Q: The target is DUF6292 family protein, from Streptomycetaceae; the sequence may be one domain of it.
Target sequence: MERLPHEPYINAVISAITAAGHSVGPDTFTQYATHDGEVTLLEAFLDLGGDPHGATSGPGRAGLVWCQTTGWLRGAYYGRGQLGSLDDVFAGHCVLPTPASVAASVREPGGRPRTAAEDTAPAQGPLPTEITAALDQGDMTEDLAARLAAYWPQPH
Starting binder, 67 residues: LSEKKYFVVFPDGEILENLTLEEIEKILKKKYDNFVISEASDGYSLIVLYKTKSGKRHLRLNYEEEQ

Modelled complex:
Amino acid sequence: MERLPHEPYINAVISAITAAGHSVGPDTFTQYATHDGEVTLLEAFLDLGGDPHGATSGPGRAGLVWCQTTGWLRGAYYGRGQLGSLDDVFAGHCVLPTPASVAASVREPGGRPRTAAEDTAPAQGPLPTEITAALDQGDMTEDLAARLAAYWPQPH
Amino acid sequence: LSEKKYFVVFPDGEILENLTLEEIEKILKKKYDNFVISEASDGYSLIVLYKTKSGKRHLRLNYEEEQ
């Protein structure tokens, strides 16, 4: 049962959002996509709509999506992992914002982060096998791979 | 016997339902110069990868199993 290259990072983000007092709903997923057997996308969707019994499609239903090429986007959540009216969560070129930075963006639902996102520092040492495999097939850069590796258990 | 149908929300918020993949491909050809359709790891969603001036983007086609 292999873990996806971005799964430890996404789990850290979910934990930070939850620690900040926000709900992450059951529609949340971490996935990938393939074309002709090659990985083309690493993706995650975070359901910010919260309570299924109290959730509405009005102004309160939102979600976040991450992928290796866009970073985090926020939008109105239409169900089944579908977001519309997408906006970048972070201004500038934040490759892999820290989980705390993402959680802070949820706390400020007016659309703009109050502080600049802090990027994840790249890991030192050999990359996990799962990340090396993704480098060969996706739009993942070596820089992104090293930053994702920071969320994997370090040898030693 | 039903043909696979999909639900999609485009980035501008436009919602289209009950579309075949062929119908979606026609719409995509009008909207985007190039796109690639990938299979999501859930085994039944499709991912459209397309390019904009600001970079690569994706959208999800959710399967609607209606009997």
């Amino acid at each position: 049962m292999e873990r996806l290259p971005h799964e430890p990072y996404i789990n850290a983000v979910i934990s930070a959002i939850t620690a900040a007092g926000h709900s992450v709903g059951p529609d949340t997923f971490t996935q990938y996509a393939t074309h002709d057997g090659e990985v083309t996308l690493l993706e995650a969707f975070l359901d910010l709509g919260g309570d299924p019994h109290g959730a509405t499609s009005g102004p309160g239903r939102a979600g976040l999506v991450w992928c290796q090429t866009t970073g985090w986007l926020r939008g109105a959540y239409y169900g089944r992992g579908q977001l519309g009216s997408l906006d970048d969560v972070f201004a500038g070129h934040c490759v892999l914002p820290t989980p705390a930075s993402v959680a802070a963006s949820v706390r400020e639902p007016g659309g703009r982060p109050r502080t600049a996102a802090e990027d994840t520092a790249p890991a030192q040492g050999p990359l996990p096998t799962e990340i090396t495999a993704a480098l060969d097939q996706g739009d993942m850069t070596e820089d992104l791979a090293a930053r994702l590796a920071a969320y994997w258990p370090q040898p030693h | 016997l039903s043909e696979k149908k999909y639900f999609v929300v485009f980035p501008d918020g436009e919602i289209l339902e009950n579309l075949t993949l062929e119908e979606i491909e026609k719409i995509l050809k009008k909207k985007y110069d190039n796109f690639v359709i990938s299979e999501a790891s859930d085994g039944y969603s499709l991912i459209v990868l397309y390019k904009t001036k600001s970079g690569k983007r994706h959208l999800r086609l959710n399967y609607e199993e209606e009997q």
Every structure here, and every effect of a sequence change, is inferred by computational structure prediction, not measured. The first variant combines K56I and R60Y, both on the binder's fifth strand. How does it fare?

A: Predicted binding is reduced, so the start remains the running best. K56 forms a salt bridge with the target's D139 and lies against T69; I56 only grazes T69 and T70. R60 contacts target F29, hydrogen-bonds to Q31 and pairs with the acid E43, while its backbone bonds to Q82. Y60 keeps F29 and a hydrogen bond to E43 but loses the rest. Losing two positive charges that face target acids probably hurts, though the two edits aren't separated.

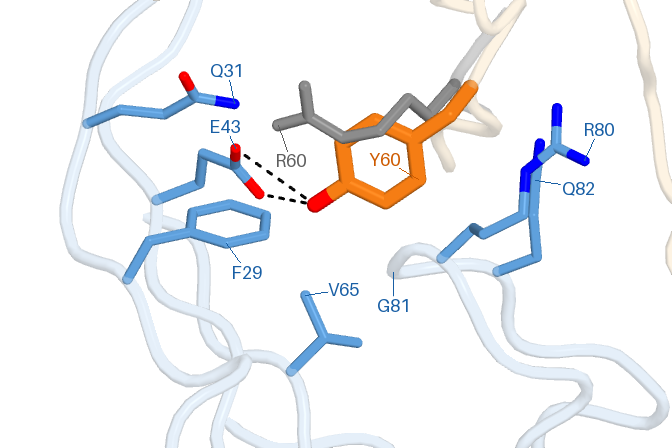
R60Y on the binder, with the old side chain in gray, the new one in orange and target residues, including F29, Q31 and E43, in blue. Throughout, dashed lines are the polar contacts of just the one model drawn; some don't hold up in repeat predictions, and the text doesn't count them.

Q: Next, L49Y on strand 4 comes with L61N on strand 5. What is the prediction?

A: Computed binding goes down sharply, and neither edit is kept. L49 rests against target T40 and L41, while L61 makes only slight contact with Q82. With both substitutions, the model no longer places the binder with confidence, so the new contacts can't be read. A bulky tyrosine may not fit where leucine sat, but the pair can't be untangled.

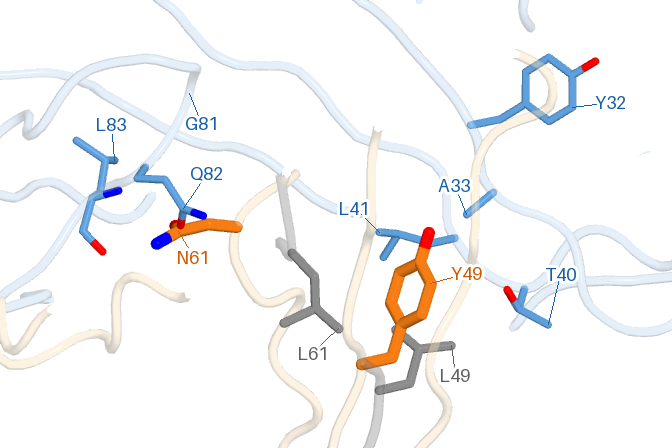
L49Y and L61N laid onto the earlier design's pose, near target residues T40, L41 and Q82.

Q: What about E3N, in the loop near the start of the chain?

A: It is predicted to be neutral, and the running best stays as it was. Neither E3 nor N3 has a steady contact with the target, which probably explains why swapping a charged side chain for an uncharged polar one changes so little.

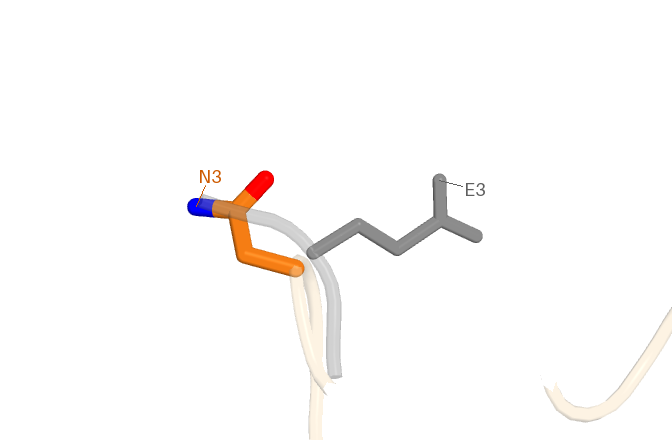
E3N on the binder, where no target residue is close enough to be drawn.

Q: On strand 1, F7M replaces an aromatic ring with a flexible, unbranched side chain. Does that matter?

A: Yes: the variant is expected to be a stronger binder, and M7 is carried forward. F7 lies against the target's Q82 and also bonds to it through its backbone. M7 keeps the side-chain contact but not the backbone bond. The listed contacts therefore show a loss rather than a gain, and they don't explain the improvement.

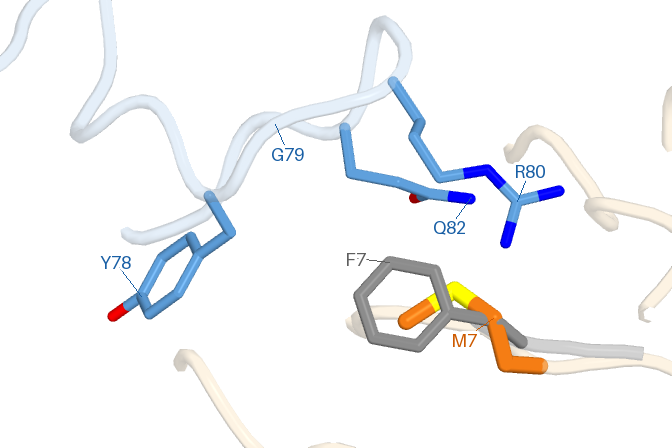
F7M on the binder, beside target residues Y78 and Q82.

Q: With M7 in place, D42N in a loop is joined by I47F on strand 4. What happens?

A: This variant is predicted to be strongly deleterious, so both edits are dropped. N42 grazes the target's Q31 just as D42 does. I47 sits against target A33 and L41; F47 touches those two and also Q31 and E43. More contact doesn't mean a better fit here, perhaps because the larger ring is hard to accommodate. R60 also trades its hydrogen bond with Q31 for one to the backbone of the target's G81.

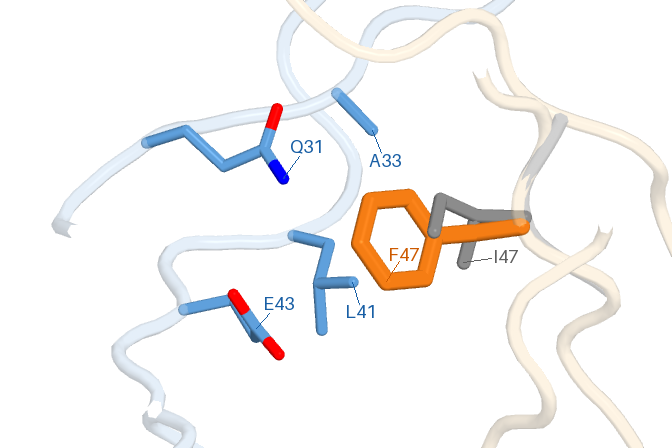
I47F on the binder, facing target residues Q31, A33, L41 and E43.

Q: How about D12E in a loop, together with L49A on strand 4?

A: Predicted binding is reduced, and the running best is unchanged. E12 brushes the target's S85 much as D12 did. At 49 the difference is plain: leucine reaches target T40 and L41, while alanine has no steady contact. The binder's H58 also loses its contact with C67. Alanine is probably too small to fill leucine's place, although D12E could contribute.

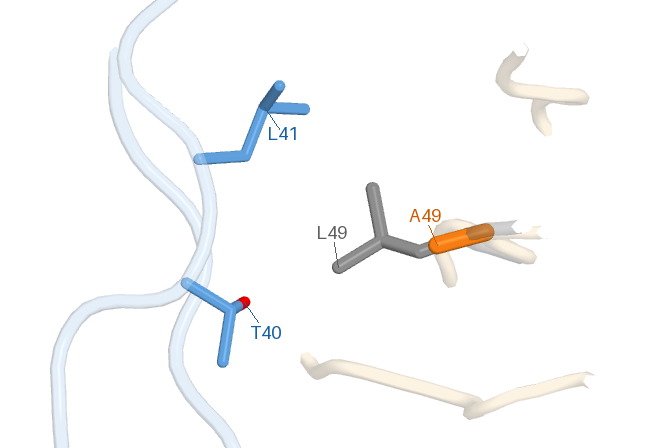
L49A on the binder, next to target residues T40 and L41.

Q: Strand 5 comes up again, with R60Q and L61E. Is the pair tolerated?

A: No, computed binding goes down by a large margin, and R60 and L61 stay. R60 contacts target F29, Q31 and E43, with a backbone bond to Q82, whereas L61 barely meets Q82. The variant has no reliable predicted placement, so its contacts say nothing. Glutamine lacks the positive charge that faces E43, a likely part of the problem, but L61E may share the blame.

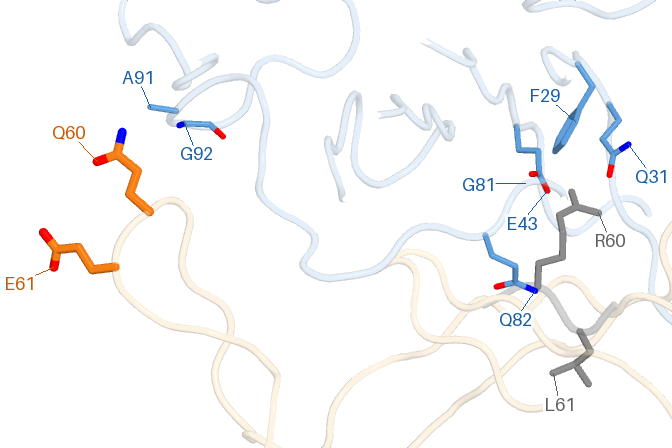
R60Q and L61E laid onto the earlier design's pose, near target residues F29, Q31, E43 and Q82.

Q: What if S38 on strand 3 becomes arginine, with L61M alongside?

A: Predicted binding is essentially unchanged, and neither edit is adopted. S38 touches target A33 and T34 and hydrogen-bonds to T40. R38 keeps the T40 bond and the T34 contact, giving up A33 for H35. M61 grazes Q82 as leucine did. Elsewhere, R57 gains a salt bridge with the target's D87, while I37 loses its backbone bond to H35. Such gains and losses may roughly cancel.

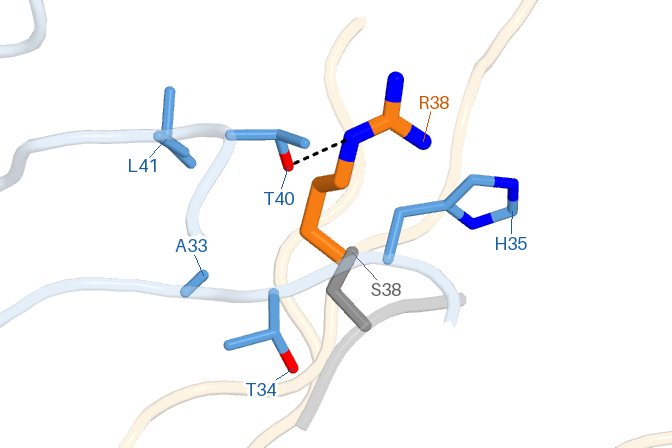
S38R on the binder, among target residues T34, H35 and T40.

Q: Also on strand 3, E39D is paired with A40L. Where does that lead?

A: To an expected weaker binder, so the running best holds. D39 preserves the backbone-to-backbone bond with the target's T34. A40 lightly touches Q31, Y32 and A33; L40 settles against Q31. Meanwhile R60 loses both its hydrogen bond to Q31 and its salt bridge with E43, gaining only a bond to the backbone of R80. The bulkier leucine may disturb that arginine, though E39D isn't ruled out.

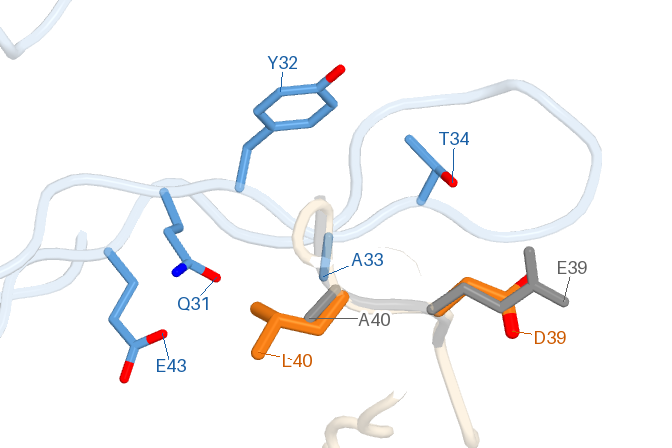
E39D and A40L on the binder, near target residues Q31 and T34.

Q: R60N tests position 60 by itself. What does asparagine do there?

A: It is predicted to be highly deleterious, and R60 is retained. The model loses confidence in where the binder sits, so no replacement contacts can be described. With no second edit involved, the drop belongs to this substitution. Asparagine is shorter than arginine and uncharged, so it probably can't stand in for a side chain that reaches F29 and Q31 and pairs with E43.

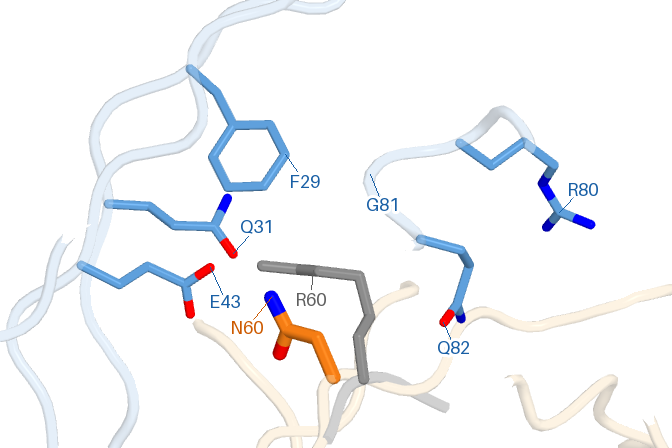
R60N laid onto the earlier design's pose, around target residues F29, Q31, E43 and Q82.

Q: Now G13D on strand 2 and V36I on strand 3 are made together. What is their effect?

A: Predicted binding is improved, and both D13 and I36 join M7 in the running best. G13 barely meets target Y78 and S85. D13 hydrogen-bonds to both, and to the backbone of S85, and also touches G84. I36 keeps valine's contact with H35. The new polar contacts from aspartate are a plausible source of the gain, but V36I may help too. D42 also gains a hydrogen bond to Q31.

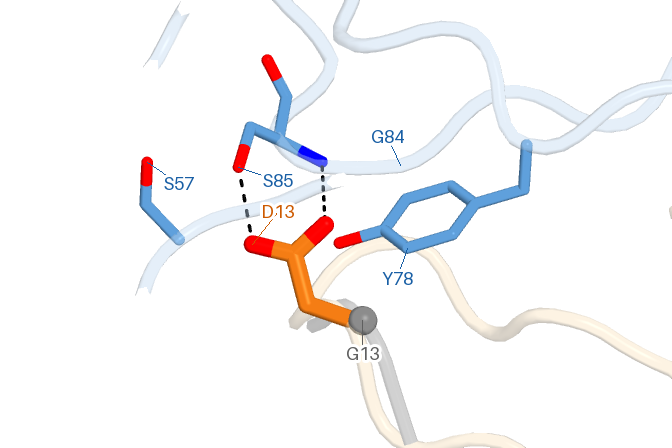
G13D on the binder, with target residues Y78, G84 and S85.

Q: From this new running best, I27V in the helix is combined with S38E on strand 3. Better or worse?

A: Worse: computed binding goes down, and both edits are left out. Residue 27 has no steady target contact before or after. E38 keeps the hydrogen bond to T40 but touches T34 instead of A33. Nearby, D42 loses its hydrogen bond to Q31 and L49 its contact with T40, which may contribute. The contacts don't settle why glutamate fares worse here than arginine did in its own pairing.

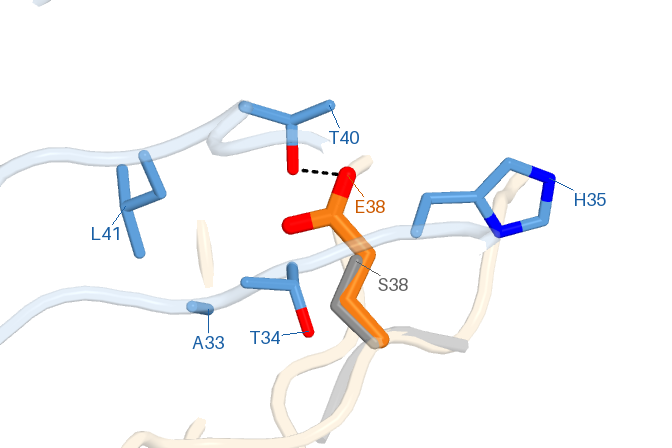
S38E on the binder, near target residues A33, T34 and T40.

Q: D42R in the loop and L49S on strand 4 come next. How do they do?

A: The variant is expected to be a weaker binder, so D42 and L49 remain. D42 touches and hydrogen-bonds to the target's Q31; R42 lies against Q31 and F29 without that bond. S49 loses leucine's contacts with T40 and L41. Serine is small and polar, so losing a greasy contact probably costs something, but the share due to D42R is unknown.

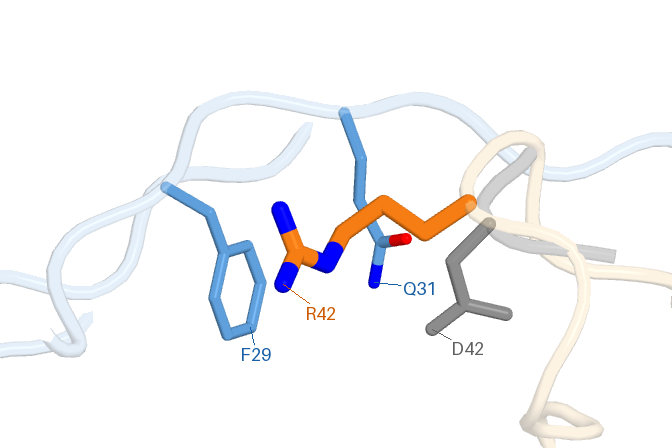
D42R on the binder, beside target residues F29 and Q31.

Q: What does D42N do on its own?

A: It is predicted to be neutral, and aspartate stays in the running best. N42 still hydrogen-bonds to the target's Q31 through its side chain and adds a backbone bond to it, while R60 exchanges its bond with Q31 for one to the backbone of G81. Asparagine is close to aspartate in size and still polar, which probably makes the swap easy. This also points to I47F as the likelier culprit in the earlier D42N pairing, though the background differs.

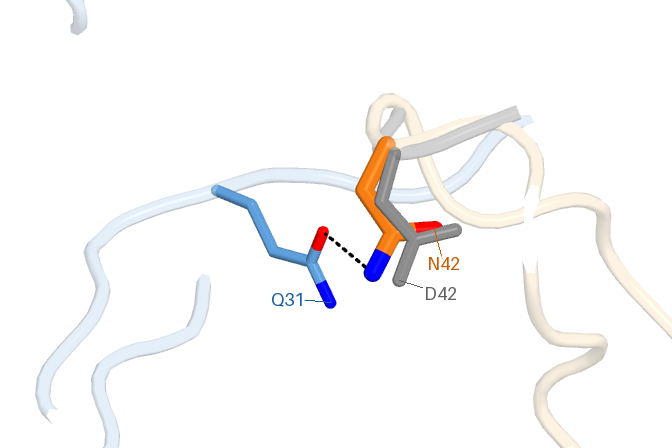
D42N on the binder, facing target residue Q31.

Q: And E3N and D42N together?

A: Predicted binding is again about the same, so neither is carried forward. N3 remains away from the target, and N42 keeps its hydrogen bond to Q31. V9 gains a backbone bond to Q82, yet R60 again loses its bond to Q31. Two individually neutral edits seem simply to add up to little.

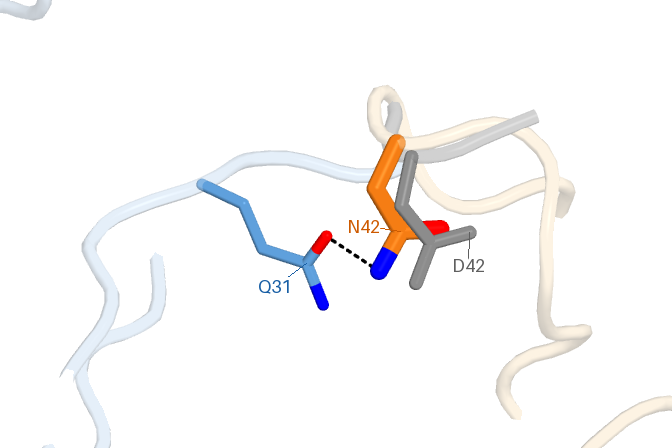
D42N on the binder in the variant that also carries E3N, with target residue Q31.

Q: E3N returns, this time with V8T on strand 1. What is the outcome?

A: Computed binding goes up, and N3 and T8 enter the running best. N3 still has no steady contact, and T8 grazes Q82 just as V8 did. V9 gains a backbone bond to Q82, but that bond also appeared in variants that were no better, so it can't be the whole story. As E3N was neutral alone, V8T is the likelier contributor; the contacts don't show why.

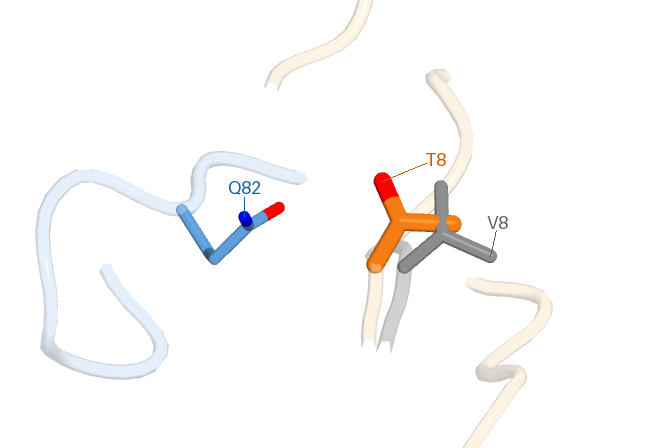
V8T on the binder, near target residue Q82.

Q: Which design is the overall best?

A: It is this last variant, which carries E3N, F7M, V8T, G13D and V36I and is predicted to bind far better than the start.
Final binder: LSNKKYMTVFPDDEILENLTLEEIEKILKKKYDNFIISEASDGYSLIVLYKTKSGKRHLRLNYEEEQ

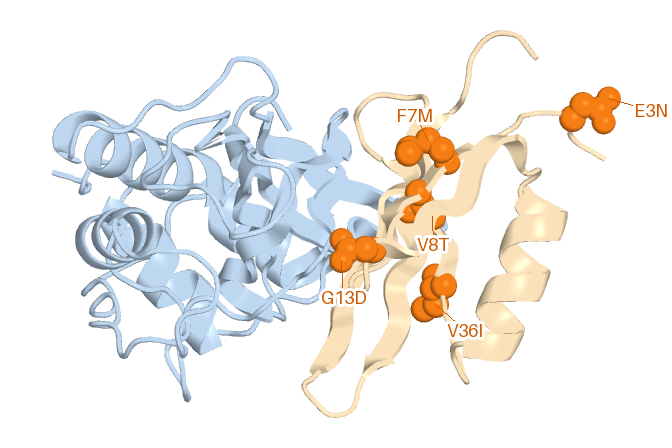
The whole final complex, with the target in pale blue, the binder in pale orange and the side chains that differ from the start as orange spheres.

Q: What, then, does this target want from a binder?

A: The predictions favor an arginine at 60, the clearest requirement: it reaches target F29, Q31 and E43, and asparagine alone is strongly unfavorable. Tyrosine and glutamine also fare badly, though each came with another edit.

They also favor medium-sized greasy side chains on strand 4. L49 covers T40 and L41, and tyrosine, alanine and serine all coincide with losses, always in company. I47 covers A33 and L41, where phenylalanine looks too large.

Near target Y78 and S85, an acid at 13 looks useful, though V36I came with it. On strand 1, methionine at 7 is favored, and threonine at 8 probably is.

Position 42 accepts aspartate or asparagine, both able to bond with Q31. Position 38 appears to tolerate serine or arginine, while glutamate is doubtful. Position 3 matters little.

What to avoid is removing the positive charge facing E43, shrinking L49, or adding bulk at 47 and perhaps at 40. A larger side chain can touch more of the target and still be predicted to bind worse.